The target is an AAA family ATPase from Pseudactinotalea, or possibly one domain of it: MQMRYVLGAPGVGKSTVLPLLTERLPGWVVLDWDWLMPAAMGLAGRPVREHQELWQPYAELVRSVLSGLGSVPVLLATVCTPQELDPGQGWPTGEWLLLDCDDEERVRRLSSRGGPEAGVLAALADAAEYRALGLPCIDTGRRDVAEVLDAVAVWARPQTMPADRA

The starting design is an 80-residue minibinder: HEFDLEDWVKALNIVMKFQGELAEFVEEDGDDEDLMELLERFEEALEEKTGLSEEQVENAVIIVVIIILILRNQRRRRRR

Predicted structure:
């Protein structure tokens, strides 16, 4: 399985980019970690991410869905770090990309959605943590949507082999 | 109405066990009647093994439907 992980804290623009990305990556399946989360939260009647006993079975469900996709290339947008989706825990080995924007832009985007201040602070803390991981990064605050899509698609595709140039 | 961790975990495990049937339904271009029969078997498995309320069962069905949509998208991608 060709696997690509796209990490981004809330407010970075993943929800805008992901639906459009499927058209830039023909033959790929584009998934969002959060697609099953609202129903899983509804089933639990409580948040899943803050409770390890809920987070682990949810993560296993997502991993099980990935394993059912066979050999098709997959891009997974996530808020989980490489340490959390470790190949030693049965996650597919893949390349990681960070989507990021500066704190001022993130606050502006999250505030326009009317979310609670505590959620904004948590998103800023997550963003700071993700920046420290040293991943390749695409800045979504300095690029329009088309530029972000192009950059992600170029990153996701396999590189041309040297033999192709010979 | 009342949260039960064991029932929640069982529900997710039942979803995972059904993934093979979901994949077959998609590969065989199952129709609405096939879907209704599949969902009925899934709901019966939930009723047998869990104490989930009707509202909780609806959320579990939503998870199954989303997985079906993912599998349909994967099949569409293979045919291109």
């Amino acid at each position: 399985m060709q696997m690509r992980y796209v990490l981004g804290a809330p407010g970075v623009g993943k929800s805008t980019v992901l639906p459009l990305l499927t058209e830039r990556l023909p033959g790929w399946v584009v998934l969002d970690w959060d697609w099953l989360m609202p129903a899983a939260m509804g089933l639990a009647g409580r948040p899943v991410r803050e409770h390890q006993e809920l987070w682990q079975p949810y993560a296993e469900l997502v991993r099980s869905v990935l394993s059912g996709l066979g050999s098709v290339p997959v891009l997974l947008a996530t808020v989980c770090t490489p340490q959390e989706l470790d190949p030693g825990q049965g996650w597919p080995t893949g390349e990681w990309l960070l989507l990021d924007c500066d704190d001022e832009e993130r606050v502006r985007r999250l505030s326009s959605r009317g979310g609670p201040e505590a959620g904004v602070l948590a998103a800023l803390a997550d963003a700071a943590e993700y920046r420290a991981l040293g991943l390749p990064c695409i800045d979504t605050g300095r690029r329009d949507v088309a530029e972000v899509l192009d950059a992600v698609a170029v990153w996701a595709r396999p590189q041309t082999m040297p033999a192709d140039r010979a | 109405h009342e949260f039960d961790l064991e029932d929640w975990v069982k529900a997710l495990n039942i979803v995972m066990k059904f993934q093979g049937e979901l994949a077959e339904f998609v590969e065989e271009d199952g129709d609405d009647e096939d879907l209704m029969e599949l969902l009925e078997r899934f709901e019966e498995a939930l009723e047998e093994k869990t104490g989930l309320s009707e509202e909780q069962v609806e959320n579990a069905v939503i998870i199954v439907v989303i997985i079906i949509l993912i599998l349909r998208n994967q099949r569409r991608r293979r045919r291109r």

The site is largely helical and nonpolar, running from target Leu43, Leu54 and Pro57 past Leu36 and Leu61 to Val29 and Val72. The binder meets it mainly with its first and third helices. All structures and outcomes here are computed predictions, and none comes from an assay. Each design is compared with the parent sequence, the best so far, and substitutions are always in the binder.

Problem: What does Q19K do in the first helix?

Solution: The design is a far poorer predicted binder. Gln19 hydrogen-bonds to target Ser64 and rests against Val65. Lysine bonds to target Ser64 and Ser67 and reaches Gly68, but leaves Val65. The added hydrogen bonding may not make up for glutamine's fit.

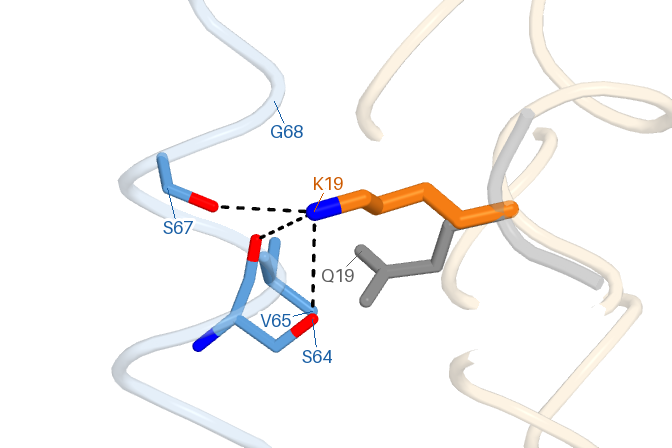
Q19K beside target Ser64, Val65, Ser67 and Gly68, with the old side chain gray, the new one orange and the target blue. Only one of the repeated predictions is pictured each time, with dashes for its possible hydrogen bonds; the text goes by what most predictions agree on, which may be fewer bonds.

Problem: How does W8M+L52E+I66V+I70M fare?

Solution: The modelled interaction gets much weaker, with no reliable placement of the binder. In the parent, Trp8 lies among target Leu43, Ala44, Leu54, Pro57 and Tyr58 and bonds to the Ala40 backbone. Binder Leu52, Ile66 and Ile70 cover target Leu43, Leu36 and Leu31, respectively. Losing the ring and putting a charge near target Leu43 are plausible causes, though neither is isolated.

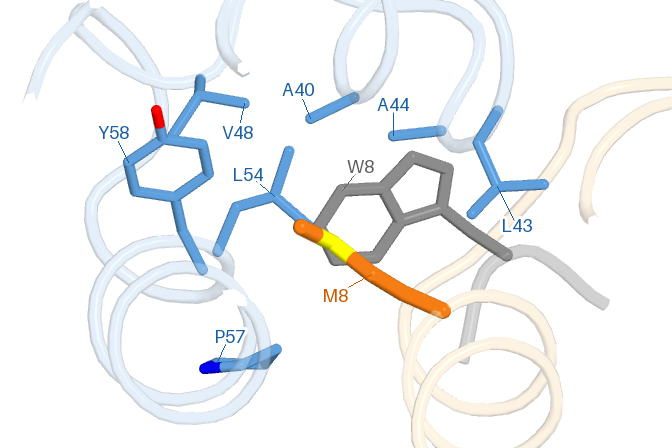
W8M near target Leu43, Leu54, Pro57 and Tyr58.

Problem: What follows from L71N in the third helix?

Solution: Predicted binding falls sharply. Leu71 only grazes target Gly68 and Leu69, asparagine grazes Gly68, and binder Ala11 gains contact with target Leu43. These contacts do not explain the loss, although asparagine's low helix propensity could contribute.

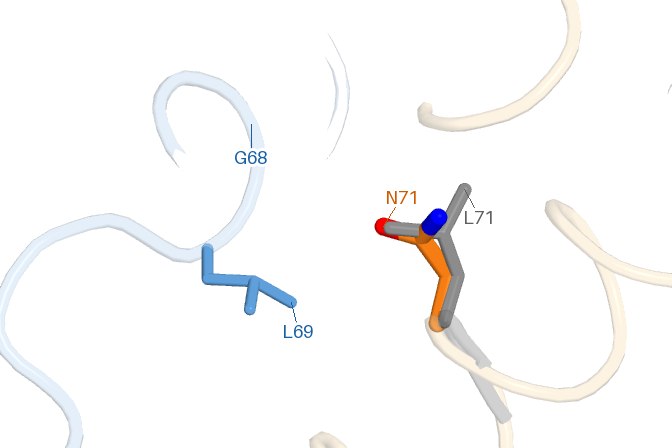
L71N beside target Gly68 and Leu69.

Problem: What is the effect of Q74A?

Solution: This is a better predicted binder, and it becomes the parent sequence. Gln74 lies against target Val29, Leu69 and Val72 and bonds to the Leu69 backbone. Alanine scarcely reaches them, but binder Arg78 takes over that backbone bond and meets target Val72. Removing a polar group from this nonpolar patch may let the helix settle more favorably.

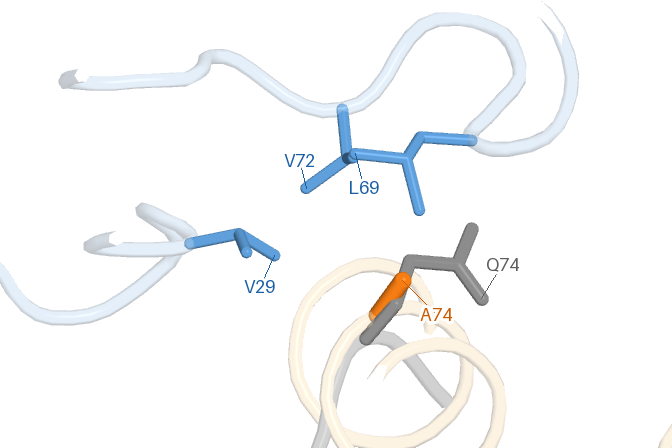
Q74A with target Val29, Leu69 and Val72.

Problem: How does L12I+V15I+M16Y+R77H compare?

Solution: It is a much poorer predicted binder. Ile12 adds target Leu61 to its Pro57 contact, and Ile15 stays on Leu61. However, Tyr16 keeps only target Ser64, giving up methionine's Glu60 and Leu61. His77 touches target Gly27 and Val72 but loses arginine's contacts with Trp28 and Val29, including a backbone bond. Either loss could matter.

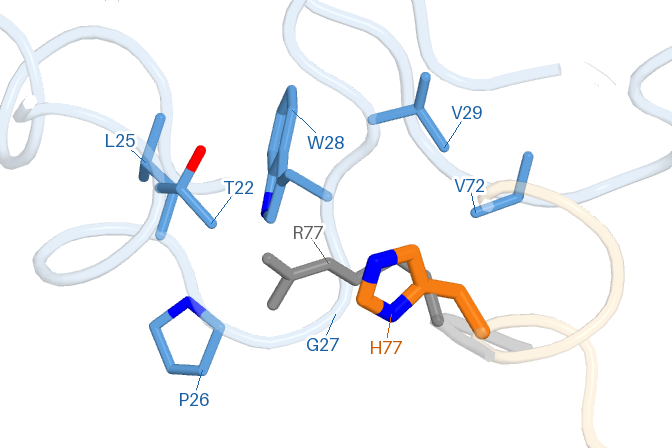
R77H near target Gly27, Trp28, Val29 and Val72.

Problem: What happens with V64L+I66Q?

Solution: The modelled interaction gets weaker. Binder position 64 has no lasting target contact with either side chain, and Gln66 meets target Leu36 as isoleucine does. The contacts leave the decline unexplained.

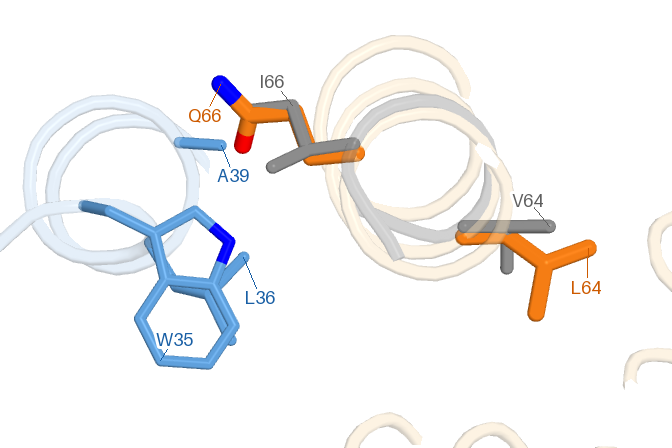
V64L+I66Q, shown with target Trp35, Leu36 and Ala39.

Problem: Where does L5E+L52R+N59K+R78K lead?

Solution: The design is a far poorer predicted binder, and its docking is uncertain. In the parent, Leu5 touches target Glu53, Leu52 and Asn59 touch target Leu43, and Arg78 bonds to the target Leu69 backbone. Glu5 could repel target Glu53, and charges may suit the Leu43 surface badly, but the effects cannot be separated.

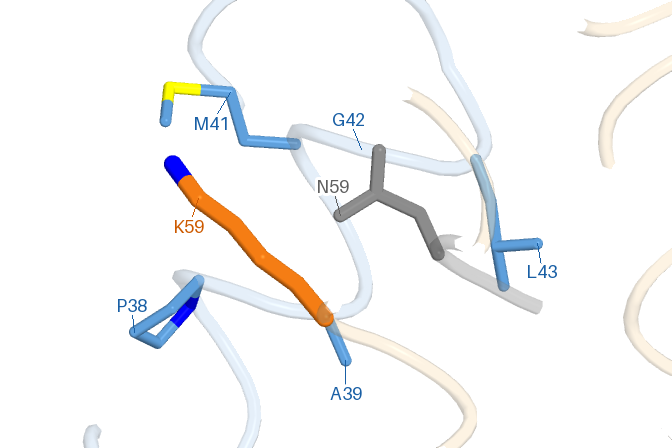
N59K near target Ala39, Gly42 and Leu43.

Problem: What does L5M+I63L do?

Solution: Predicted binding is essentially unchanged, so the parent stays. Met5 keeps target Glu53 and adds Leu54, while Leu63 keeps target Ala39 and adds Leu36 and Leu61. These hydrophobic exchanges seem tolerated, but the wider contact brings no clear benefit.

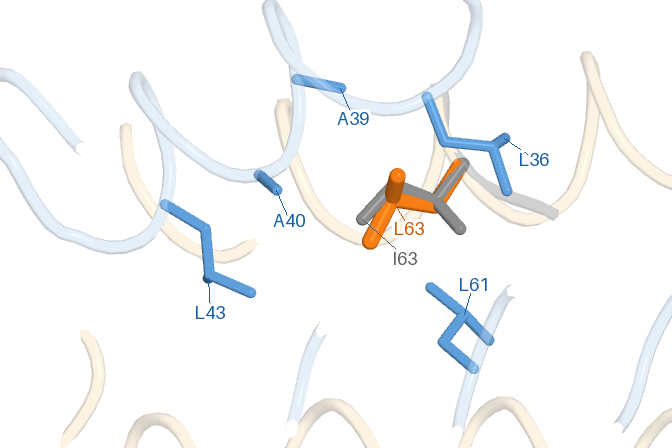
I63L among target Leu36, Ala39 and Leu61.

Problem: How does W8F+L12I+A60G+I66Q fare?

Solution: The modelled interaction gets stronger, and all these substitutions carry forward. Phe8 gives up tryptophan's bond to the target Ala40 backbone but keeps Leu43, Ala44, Leu54 and Pro57. Ile12 adds target Leu61, Gly60 remains marginal beside target Leu43, and Gln66 stays on target Leu36. Binder Ala11 replaces Leu52 against target Leu43, and binder Ile70 and Ala74 gain target Leu69.

A smaller ring may let the helices seat better, but no substitution earns the credit alone. L12I and I66Q both appear in earlier losing designs, so a group's outcome need not describe each member.

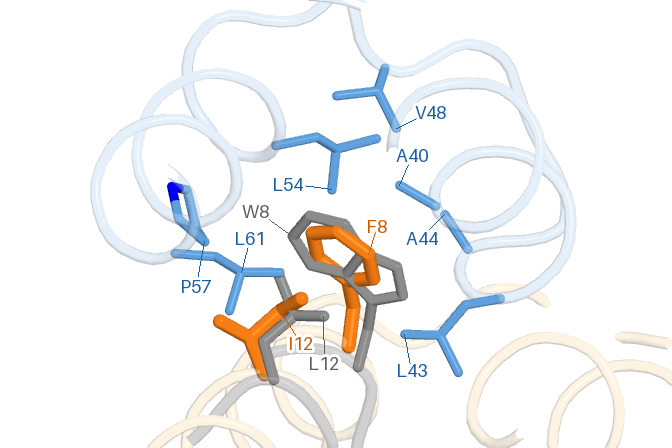
W8F+L12I by target Leu43, Leu54, Pro57 and Leu61.

Problem: What comes of F8K+G60L?

Solution: This is a much poorer predicted binder, with no dependable bound arrangement. Lysine puts a charge where Phe8 fills the nonpolar pocket of target Leu43, Ala44, Leu54 and Pro57. Leucine adds bulk where Gly60 skims target Leu43. Either could disrupt the fit.

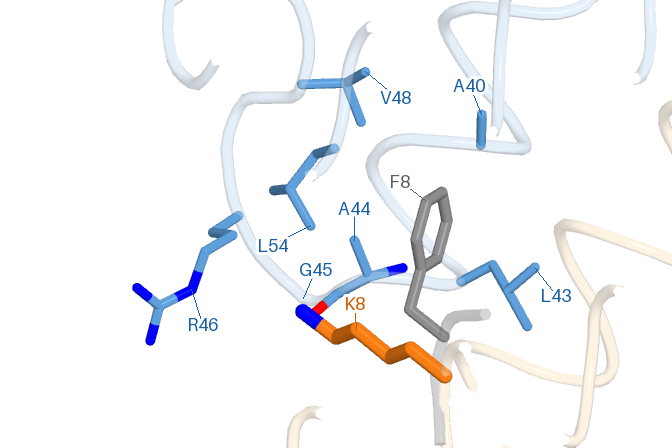
F8K laid onto the parent's pose, near target Leu43, Ala44 and Leu54.

Problem: What is the effect of A11W+I63V?

Solution: The modelled interaction weakens greatly, and the binder's position is unresolved. In the parent, Ala11 meets target Leu43, and Ile63 covers target Ala39, Ala40 and Leu43. Tryptophan may crowd this spot, while the shorter valine may leave a gap.

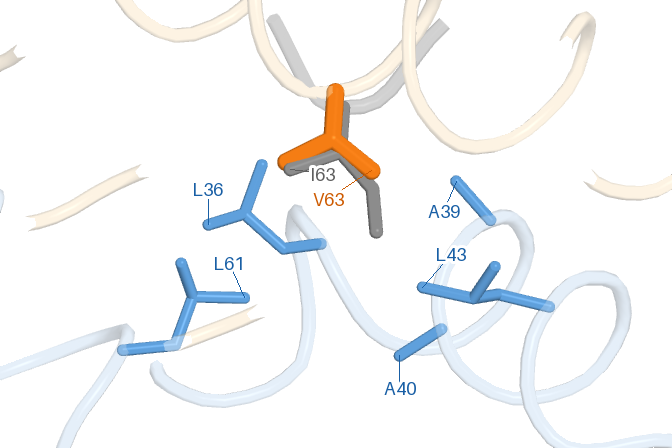
I63V near target Ala39, Ala40 and Leu43.

Problem: How does F8Y+A74Y compare?

Solution: It is about level with the parent as a predicted binder and is not kept. Tyr8 preserves the ring's contacts and adds a bond to the target Leu54 backbone. Tyr74 extends from target Leu69 to Val29 and Val72 and bonds to the Leu69 backbone. Meanwhile binder Ile70 loses target Leu69, and binder Arg77 loses target Val72, so gains and losses may cancel.

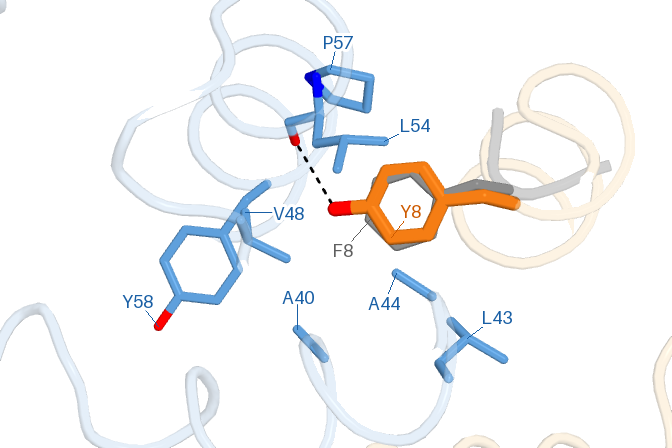
F8Y among target Leu43, Ala44, Leu54 and Pro57.

Problem: What does F3Y do in the binder's opening loop?

Solution: Predicted binding holds roughly steady, and the parent is retained. Phe3 touches target Ala44, Arg46 and Leu54, whereas tyrosine makes no consistent contact. Binder Ala74 also loses target Leu69. This suggests that the loop contributes little.

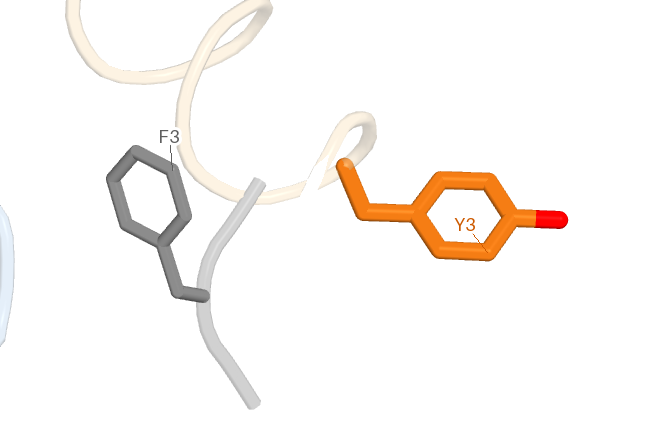
F3Y with the old binder laid onto the new pose, and no target residue close enough to draw.

Problem: What follows from F8Y+R77I?

Solution: The design is a better predicted binder and becomes the parent sequence. Tyr8 again bonds to the target Leu54 backbone. Ile77 loses arginine's bond to the target Trp28 backbone but keeps contact with Gly27, Trp28, Val29 and Val72. Binder Ile12 gains target Leu43, Ile63 gains target Leu36, and Ala74 shifts from target Leu69 to Val72. Isoleucine plausibly suits the valine-lined patch, though neither substitution is tested alone.

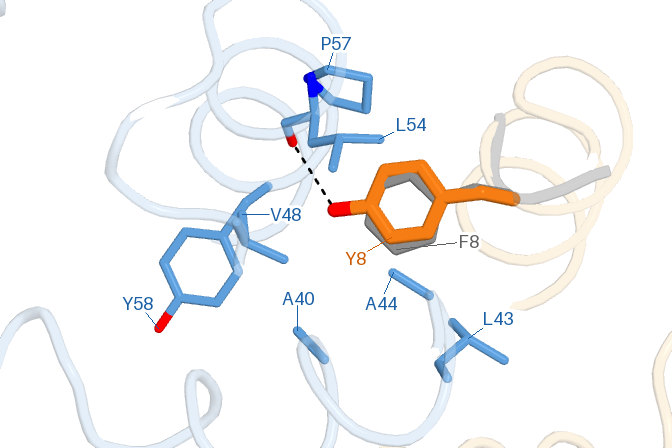
F8Y with target Leu43, Leu54, Pro57 and Tyr58.

Problem: How does F3R+Q56F+I63N+A74I fare?

Solution: Predicted binding drops steeply, and no trustworthy complex emerges. Phenylalanine cannot make Gln56's side-chain bond to the target Leu43 backbone. Asn63 is polar where isoleucine covers target Leu36, Ala39 and Ala40. Arg3 may repel target Arg46, and Ile74 adds branching beside target Val72. Which matters most is unknown.

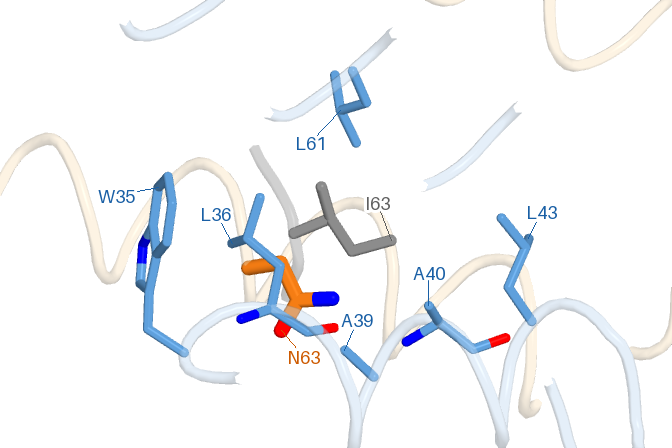
I63N laid onto the parent's pose, near target Leu36, Ala39 and Ala40.

Problem: What happens with Y8H+I12P+Q19S+N59D?

Solution: The modelled interaction gets far weaker. His8 retains only target Leu54, without the hydrogen bond. Pro12 retains only target Pro57 and probably distorts its own helix. Ser19 loses glutamine's bond to target Ser64 and contact with Val65, while Asp59 keeps asparagine's neighbors. Despite some new third-helix contacts, the first helix's reduced hold is a likely cause.

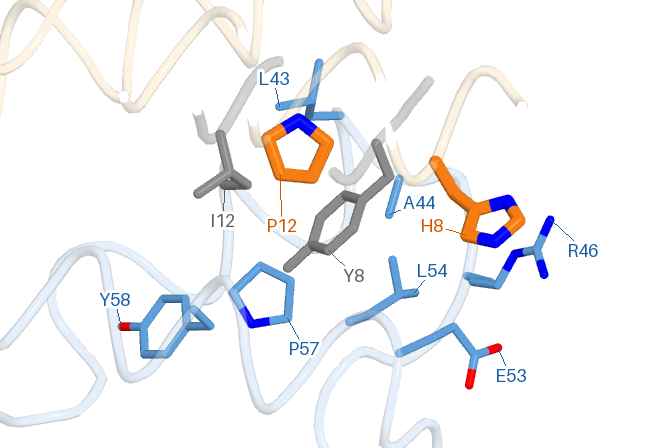
Y8H+I12P near target Leu43, Leu54 and Pro57.

The best design combines W8Y+L12I+A60G+I66Q+Q74A+R77I. It is a far better predicted binder than the start and has a confidently modelled interface: HEFDLEDYVKAINIVMKFQGELAEFVEEDGDDEDLMELLERFEEALEEKTGLSEEQVENGVIIVVQIILILRNARRIRRR

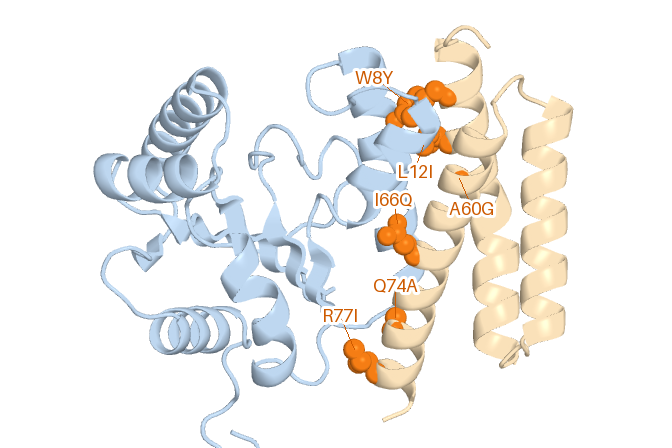
The final complex, with the target pale blue, the binder pale orange and side chains that differ from the start as orange spheres.

The predictions favor a phenylalanine or tyrosine ring at binder position 8, in the pocket of target Leu43, Ala44, Leu54 and Pro57. Along the same helix, the best design has a small Ala11 against target Leu43 and hydrophobic Ile12, Val15 and Met16 around target Leu61. Glutamine is preferred to lysine at binder position 19, beside target Ser64 and Val65.

On the third helix, the predictions favor isoleucine or leucine at position 63, over target Ala39, with Ile67 and Ile70 continuing the nonpolar face and Leu71 retained. Alanine does better than glutamine at position 74, and Ile77 fits against target Val29 and Val72. Binder Gln56 and Arg78 supply hydrogen bonds to the target backbone at Leu43 and Leu69.

The models argue against asparagine at position 71 and, less certainly because the substitutions come in groups, against charges near target Leu43, bulk at binder positions 11 and 60, short or polar residues at 63, and proline in the first helix. Extra contacts or hydrogen bonds alone do not assure stronger predicted binding.